The target was a DUF600 family protein from Tsukamurella: MDPEKVSSLQEQAARSLFEAVNSLDEWQSAEFRFEIVGGYASEATLVDGDPNIVSAPIDIGGWLYELRTEMATPSGPWFTCTLSLTPSGEFGYNFDYDTEPKWDGGPRPSDDEYERDLQEFPRSQEDVPEWFPSNLSERS

The starting binder was a nanobody, numbered sequentially along its chain: QVQLVESGGGLVRTGGSLRLSCAASGSIYPIGRVKWYRQAPGLQREWIATIEGDGDTDYASSVEGRFTGSRENEETVYLYLNNLEPEDTAVYYCEVRFEGLPLSYWGQGTQVTVSS

In silico complex, binder last:
């Protein structure tokens, strides 16, 4: 992991989200939620908990995809990233390595996206989340 | 909100037509390859069409000759559904790969219902 690259990616994503929400008259919090397995992604931008206020640029997803690669450990990568903002420009990150993504109510990834994730981020069986499909090749 | 939205679904009679759209906005990356899928209740998700970044198209045999995909611009792809039959009733999804990103994104789907 390169700490300078991690910091730069986090700052670029936060700046882009701030630019997307800064034109709003009154808001107290903004949140960008990014869910990913393999190459399958889902994202939502919430302003004061409302997902229908603004759309964030796809660029943020690209930076968070790279961030996931940089942050991955021998035990695997995170699956959900939440970037939070306030009107003052303060930002924070939360990374979830354990919880199954909800995909914003859309379809879950196909089994080959889970296989891709395990190939890109090799880990021991005990580090594979329980919600990953079992015996991916055998279950299809 | 998700920047990728399917729309154009609805209720039509047998023999009717619909135009579905798969649209993305706010991206510096153009839409690349788009795949369309559908899923009826209790059935597996079925691939139905691919529209390549260069405009080339490919269709499942179940829809070939009736469905036509086209690229409107860098942000929007259409799927024209003609001569619809009750068996076409399903939720229709688009899967988008943007140029320059190694990611696929899926919309939440649009319902198509074909009545007798």
């Amino acid at each position: 992991m390169d700490p300078e690259k991690v910091s730069s990616l986090q700052e670029q994503a936060a700046r882009s989200l701030f630019e997307a929400v800064n034109s709003l008259d009154e808001w107290q919090s903004a949140e960008f939620r990014f869910e990913i397995v393999g190459g399958y992604a889902s994202e939502a931008t919430l302003v004061d908990g409302d997902p229908n206020i603004v759309s964030a640029p796809i660029d943020i997803g690209g930076w968070l995809y790279e961030l996931r690669t940089e942050m991955a450990t021998p035990s695997g990568p995170w699956f959900t990233c939440t970037l939070s903002l306030t009107p003052s420009g303060e930002f924070g990150y939360n990374f979830d390595y354990d919880t199954e993504p909800k995909w914003d109510g859309g379809p879950r990834p196909s089994d080959d996206e889970y296989e891709r994730d395990l190939q890109e981020f090799p880990r021991s069986q005990e580090d594979v989340p329980e919600w990953f499909p079992s015996n991916l090749s055998e279950r299809s | 909100q998700v920047q990728l939205v399917e729309s154009g679904g609805g209720l039509v009679r047998t023999g009717g037509s619909l135009r579905l759209s798969c649209a993305a906005s706010g991206s510096i990356y153009p839409i690349g390859r788009v795949k369309w899928y559908r899923q009826a209740p209790g059935l597996q998700r079925e691939w139905i069409a691919t529209i390549e970044g260069d405009g080339d198209t490919d269709y499942a045999s179940s829809v070939e000759g009736r469905f036509t995909g086209s690229r409107e611009n860098e942000e929007t792809v259409y799927l024209y559904l003609n001569n619809l039959e009750p068996e076409d009733t399903a939720v229709y999804y688009c899967e988008v790969r943007f140029e320059g990103l190694p990611l696929s994104y899926w919309g939440q789907g649009t319902q198509v219902t074909v009545s007798s």

All structures and effects on binding described here were computed, and none was measured.

## Variant 1: P102I/S104R

Computationally, the binder carrying P102I/S104R bound far worse than the starting design, and no reliable pose emerged. Both edits lay in CDR3, the third binding loop. P102 had rested against the target's Y65 and made a backbone hydrogen bond to its R116, while the backbone of S104 had paired with target G39 and A41. Losing proline's rigidity or adding a long, charged arginine could each have unsettled this arrangement.

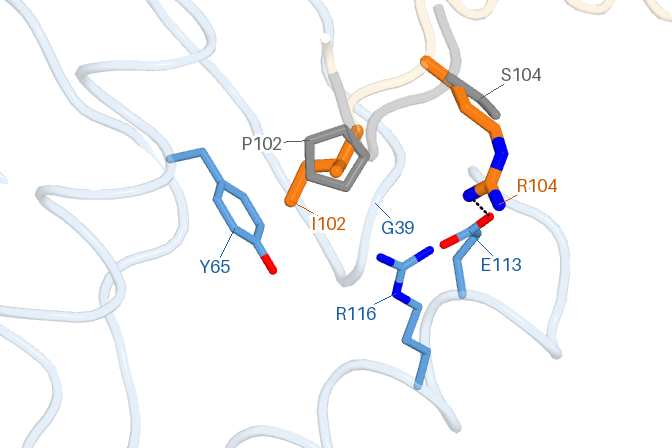
P102I and S104R near target G39, Y65, E113 and R116, with old side chains in gray, new ones in orange and target residues in blue. The close-ups each come from a single predicted structure, whose polar contacts are dashed; the discussion ignores those that don't recur across predictions.

## Variant 2: P102M/Y105W

The edits P102M/Y105W sharply weakened predicted affinity, and the binder could not be placed with confidence. Y105, also in CDR3, had lain against the target's strand residues A41 and E43, hydrogen bonding to the latter. Tryptophan is bulkier and lacks tyrosine's hydroxyl, so it may have fitted poorly, though the proline was lost at the same time.

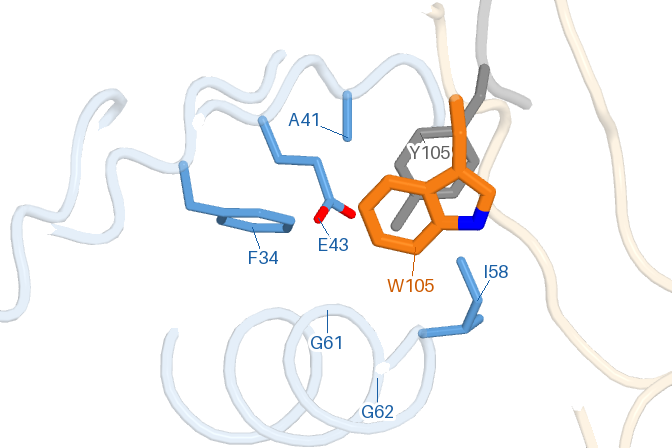
Y105W with target F34, A41, E43, I58, G61 and G62.

## Variant 3: I28H/Y29R/S104H

For I28H/Y29R/S104H, the predicted binding outlook was positive, and this became the best design so far. In CDR1, residue 28 traded contact with target D59 for contact with P57. R29 kept the old tyrosine's contact with target I58 and formed a salt bridge with D59, plausibly a better partner for that acid. The binder's S27 gained a backbone hydrogen bond with I58, and its Q1 one with S55.

In CDR3, H104 kept the backbone pairing, packed against target G39, Y40 and E113, and hydrogen bonded to E113. Either loop could have supplied the gain.

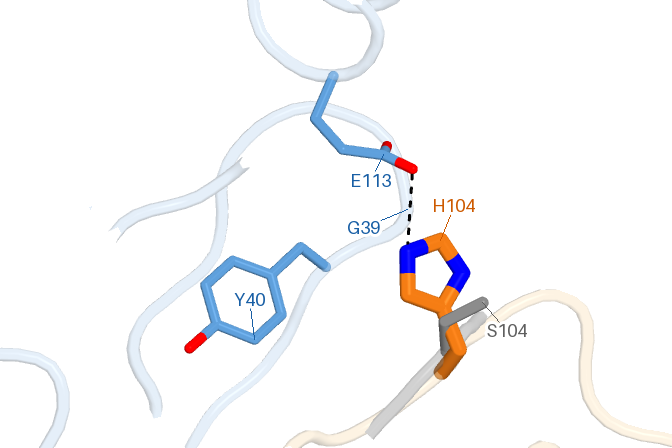
S104H with target G39, Y40 and E113.

## Variant 4: D56G/H104V

With D56G/H104V, the binder was computed to bind more favorably, and both edits were carried forward. V104 gave up the histidine's hydrogen bond to target E113 but kept the backbone pairing and the contact with Y40. Valine favors an extended backbone, which may suit a residue lying alongside a target strand. The binder's S27 also gained packing against target I58. Position 56, in CDR2, made no lasting contact before or after, so any contribution from it was probably indirect.

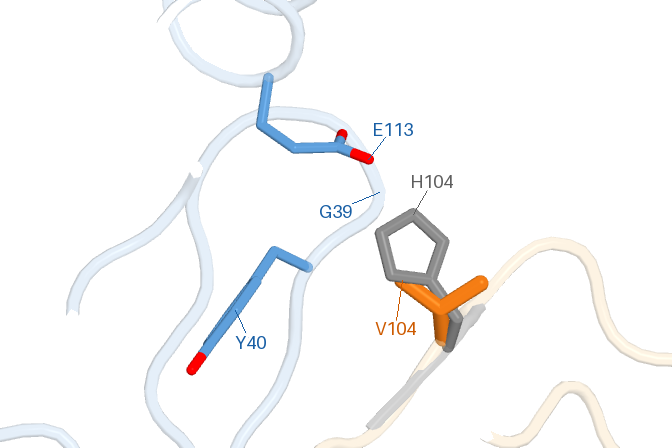
H104V with target G39, Y40 and E113.

## Variant 5: H28I/R97K/V104T

The edits H28I/R97K/V104T lowered predicted affinity relative to the best design so far. Back as isoleucine, residue 28 left target P57 and only grazed D59, and neighboring S27 lost both its backbone bond and its packing with target I58. Threonine, shaped like valine but more polar, kept the backbone pairing at 104 and lost the contact with target Y40. Neither residue at binder position 97 held a steady contact. The setback may therefore have come from a looser fit in both loops.

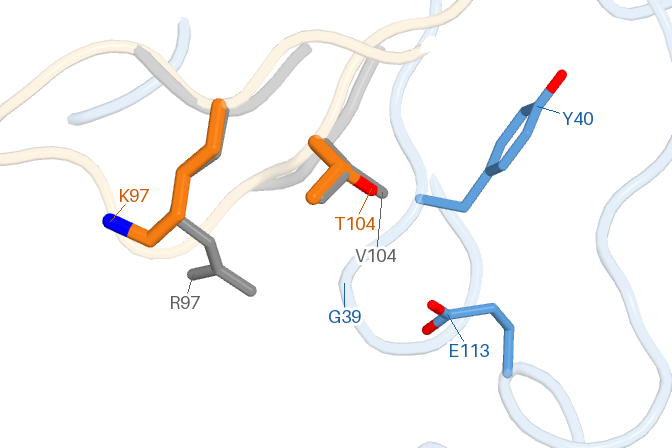
V104T and R97K with target G39, Y40 and E113.

## Variant 6: S27A/Y105D

The modelled outlook for S27A/Y105D was strongly negative, with no dependable pose. In the best design so far, Y105 spanned the target's A41, E43 and I58. Aspartate removed that broad ring and would put a negative charge near E43, a likely source of repulsion. Alanine could in principle keep the backbone bond from S27 to target I58, but its effect was not tested separately.

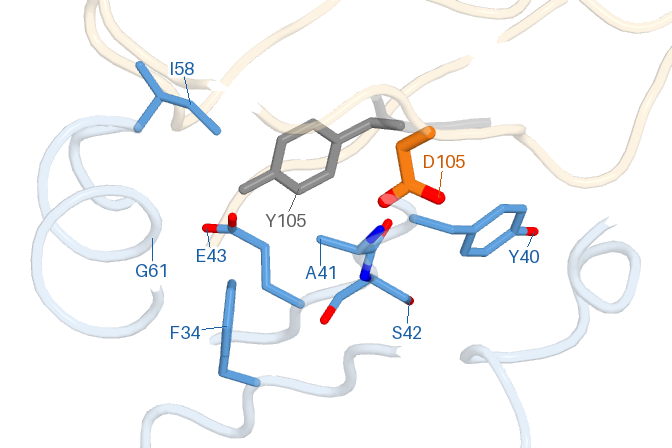
Y105D, laid onto the earlier design's pose, with target A41, S42, E43 and I58.

## Variant 7: G26A/F98L

In the calculations, the binder carrying G26A/F98L bound far less favorably than the best design so far and found no convincing position. G26, in CDR1, had only brushed the target's loop at S55, A56 and P57, but glycine permits backbone shapes that alanine resists. F98, in CDR3, had packed against target I58. Leucine is also hydrophobic, yet may not have replaced the flat aromatic face.

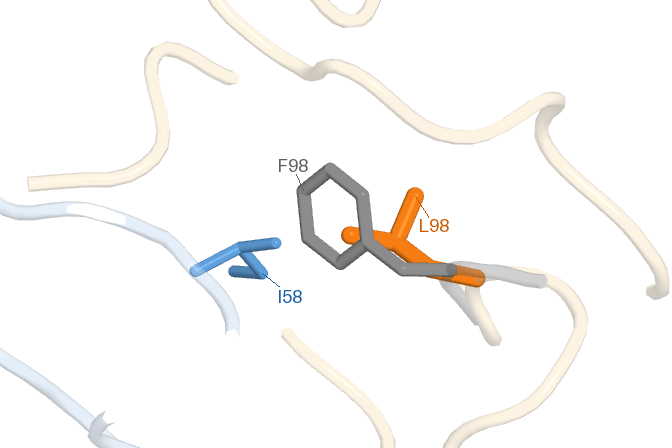
F98L with target I58.

## Variant 8: L103I/Y105R

The pair L103I/Y105R greatly reduced predicted affinity. L103 had sat in CDR3 against the target's F34, G39, A41 and Y65. Isoleucine, which branches closer to the backbone, lost F34 and touched G61 instead. R105 formed a salt bridge with target E43 but gave up the tyrosine's packing on A41, E43 and I58.

The binder's S27 also lost its packing on I58, and its Q108 lost a hydrogen bond to the backbone of target D104. A well-matched charge apparently could not offset so much lost contact.

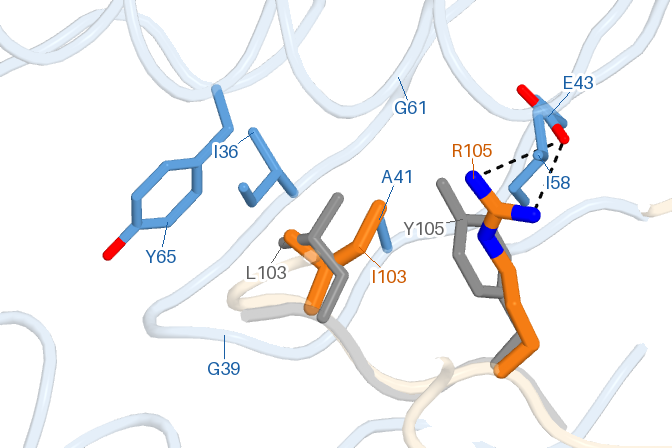
L103I and Y105R with target G39, A41, E43, I58, G61 and Y65.

## Variant 9: G56S/L101M/V104H

For G56S/L101M/V104H, the computed outlook was much worse than for the best design so far. S56 made no steady contact, M101 touched target I58 as leucine had, and H104 regained its hydrogen bond to target E113. The one loss was the backbone bond from binder P102 to target R116. These contacts do not explain so large a drop, especially as H104 had appeared in an improved variant earlier.

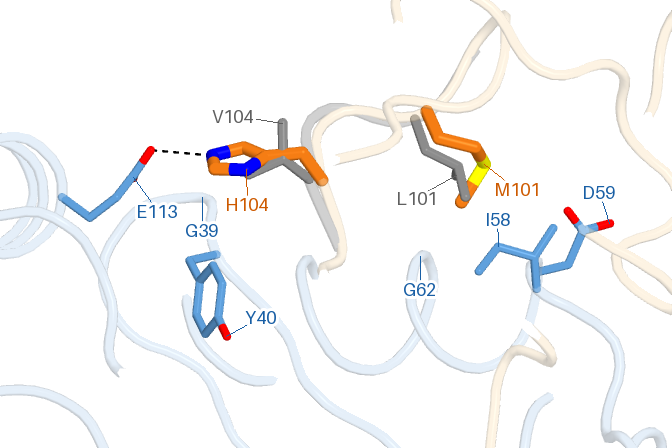
V104H and L101M with target G39, Y40, I58, D59, G62 and E113.

## Variant 10: P102W/Y105N

The binder carrying P102W/Y105N was predicted to bind far more poorly, and its pose was uncertain. Tryptophan put a large side chain where compact proline had met target Y65, while asparagine was probably too short and polar to cover target A41, E43 and I58 as tyrosine had. As in variant 2, these two positions changed together, so their effects could not be separated.

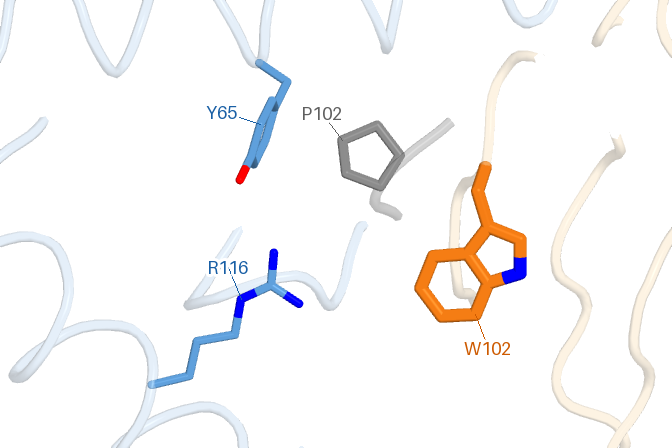
P102W, laid onto the earlier design's pose, with target Y65 and R116.

## Variant 11: F98I/L101I/L103D

Introducing F98I/L101I/L103D cut predicted affinity steeply and left no trustworthy pose. F98 and L101 had both leaned on target I58, and the isoleucines changed the shape of that hydrophobic cover. L103D was the most drastic edit chemically. Burying a charge among the target's F34, A41 and Y65 would be costly, which makes it a plausible but unproven culprit.

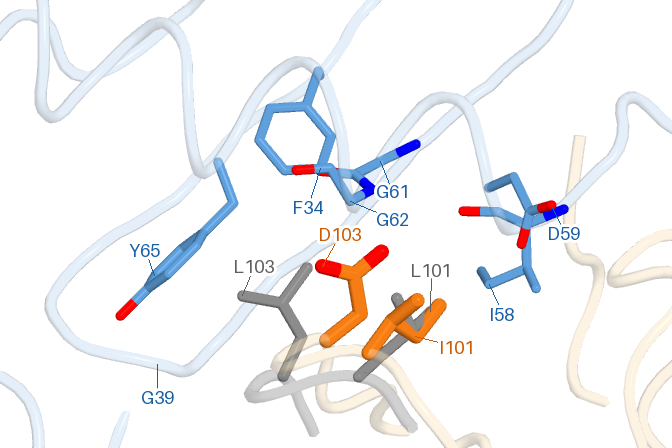
L103D and L101I, laid onto the earlier design's pose, with target F34, G39, I58 and Y65.

## Variant 12: G26N/R29N/F98D

The predicted outlook for G26N/R29N/F98D was very poor, and the complex could not be modelled reliably. Asparagine at 29 removed the positive charge that had paired with target D59. Aspartate at 98 replaced a ring on target I58 with an acid, a likely mismatch for that nonpolar side chain. N26 added bulk where glycine had skimmed the target's loop.

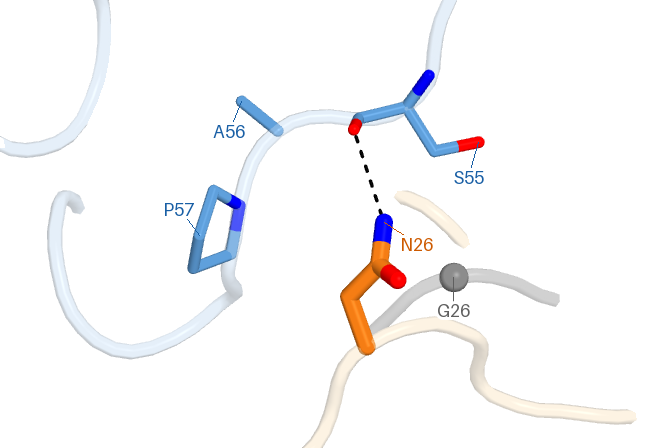
G26N with target S55, A56 and P57.

## Variant 13: S27M/V104L

Computationally, S27M/V104L bound less well than the best design so far. M27 kept both of serine's interactions with target I58. L104 preserved the backbone pairing but, despite its greater size, lost the contact with target Y40. Nearby, binder L103 gained a contact with target G61, and P102 lost its bond to target R116. This suggests that CDR3 had shifted, though the methionine could also have contributed.

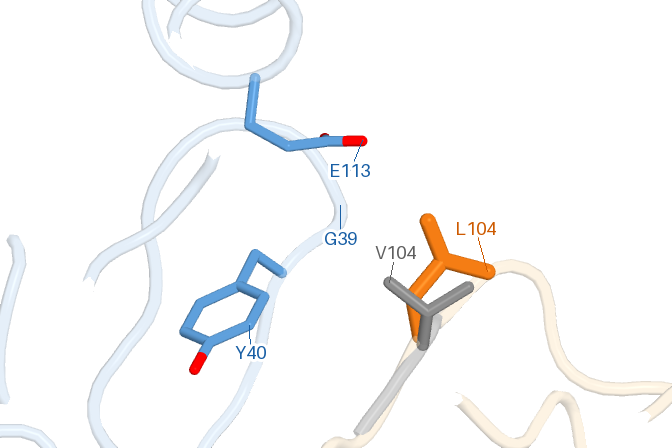
V104L with target G39, Y40 and E113.

## Variant 14: V34A/F98Y

The edits V34A/F98Y improved predicted affinity, giving a new best design so far. Y98 packed against target I58 as phenylalanine had, keeping the aromatic ring that variants 7, 11 and 12 had removed. Its hydroxyl made no new hydrogen bond to the target, and binder position 34, in CDR1, had no steady contact as either valine or alanine. The contacts at these two positions leave the gain unexplained.

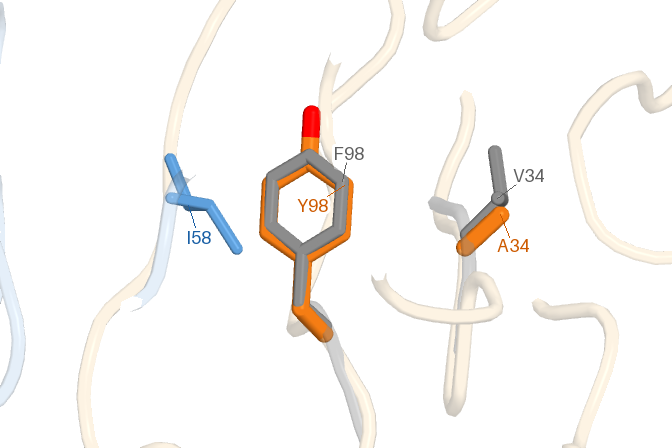
F98Y and V34A with target I58.

## Variant 15: Y98F/P102S/Y105E

With Y98F/P102S/Y105E, the computed outlook fell far below that of the best design so far, and no clear pose remained. Phenylalanine at 98 had been compatible with earlier poses, so the other edits were likelier causes. Serine removed the proline ring that lay on target Y65. Glutamate replaced a tyrosine that now covered target A41, S42, E43 and I58, and would bring a like charge close to E43.

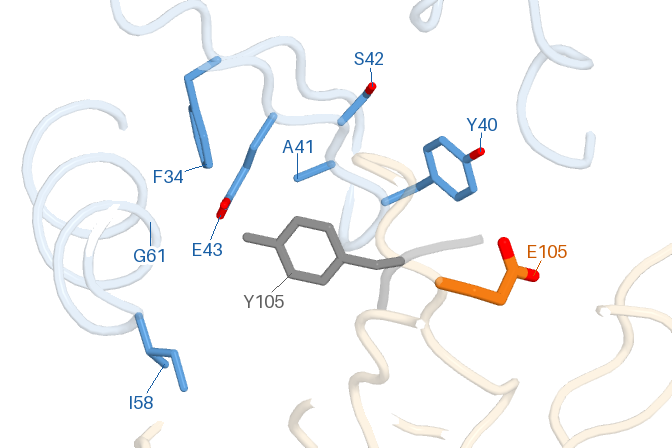
Y105E with target A41, S42, E43 and I58.

## Variant 16: S27R/Y105M

The binder carrying S27R/Y105M was modelled as binding far worse than the best design so far. R27 kept its interactions with target I58 and added a salt bridge to E43 and a hydrogen bond to the backbone of A56. M105 still touched target A41, E43 and I58, losing only S42. The contacts alone do not account for the drop, although flexible methionine may have been a poor substitute for a rigid ring.

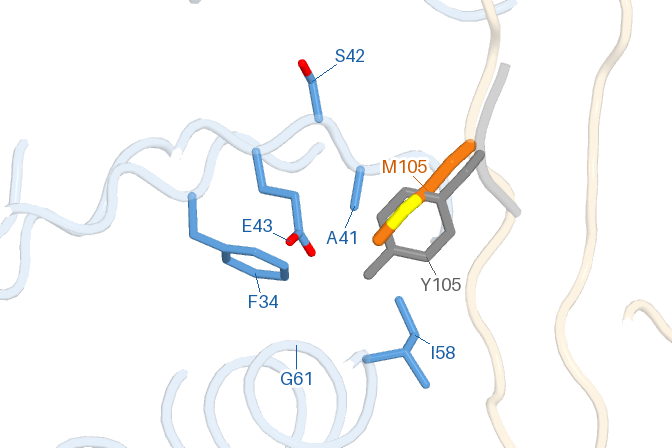
Y105M with target A41, S42, E43 and I58.

## What this target wants

The best design overall was variant 14, which carried I28H/Y29R/V34A/D56G/F98Y/S104V relative to the start. It was predicted to bind far better than the starting nanobody, with a confidently modelled interface.

Its sequence was: QVQLVESGGGLVRTGGSLRLSCAASGSHRPIGRAKWYRQAPGLQREWIATIEGDGGTDYASSVEGRFTGSRENEETVYLYLNNLEPEDTAVYYCEVRYEGLPLVYWGQGTQVTVSS

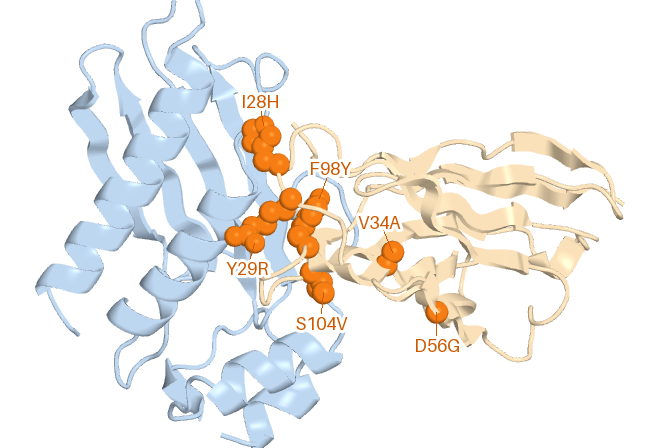
The final complex, with the target in pale blue, the binder in pale orange and side chains that differ from the start as orange spheres.

The predictions favored a CDR3 that pairs its backbone with the target's G39 and A41 through position 104. Valine, which also touched Y40, served there in the best designs. On either side, they favored L103 against the target's F34, A41 and Y65, P102 against Y65, and Y105 across A41, S42, E43 and I58. Binder framework residues R45, Y93 and W106 extended the interface onto target P107.

The other focus was target I58, surrounded by binder S27, R29, Y98, L101 and Y105. Here the predictions favored an aromatic ring at 98 and leucine at 101, with H28 against target P57 and R29 pairing with target D59. The binder's A34 and G56 came with improvements but had no steady target contact.

The predictions argued against replacing P102, L103 or Y105, losing the ring at 98, or putting acids on the hydrophobic patches or beside target E43. New salt bridges to E43 did not rescue variants that had lost Y105. Every variant combined several edits, so these preferences rest on recurring patterns and remain uncertain for any single residue.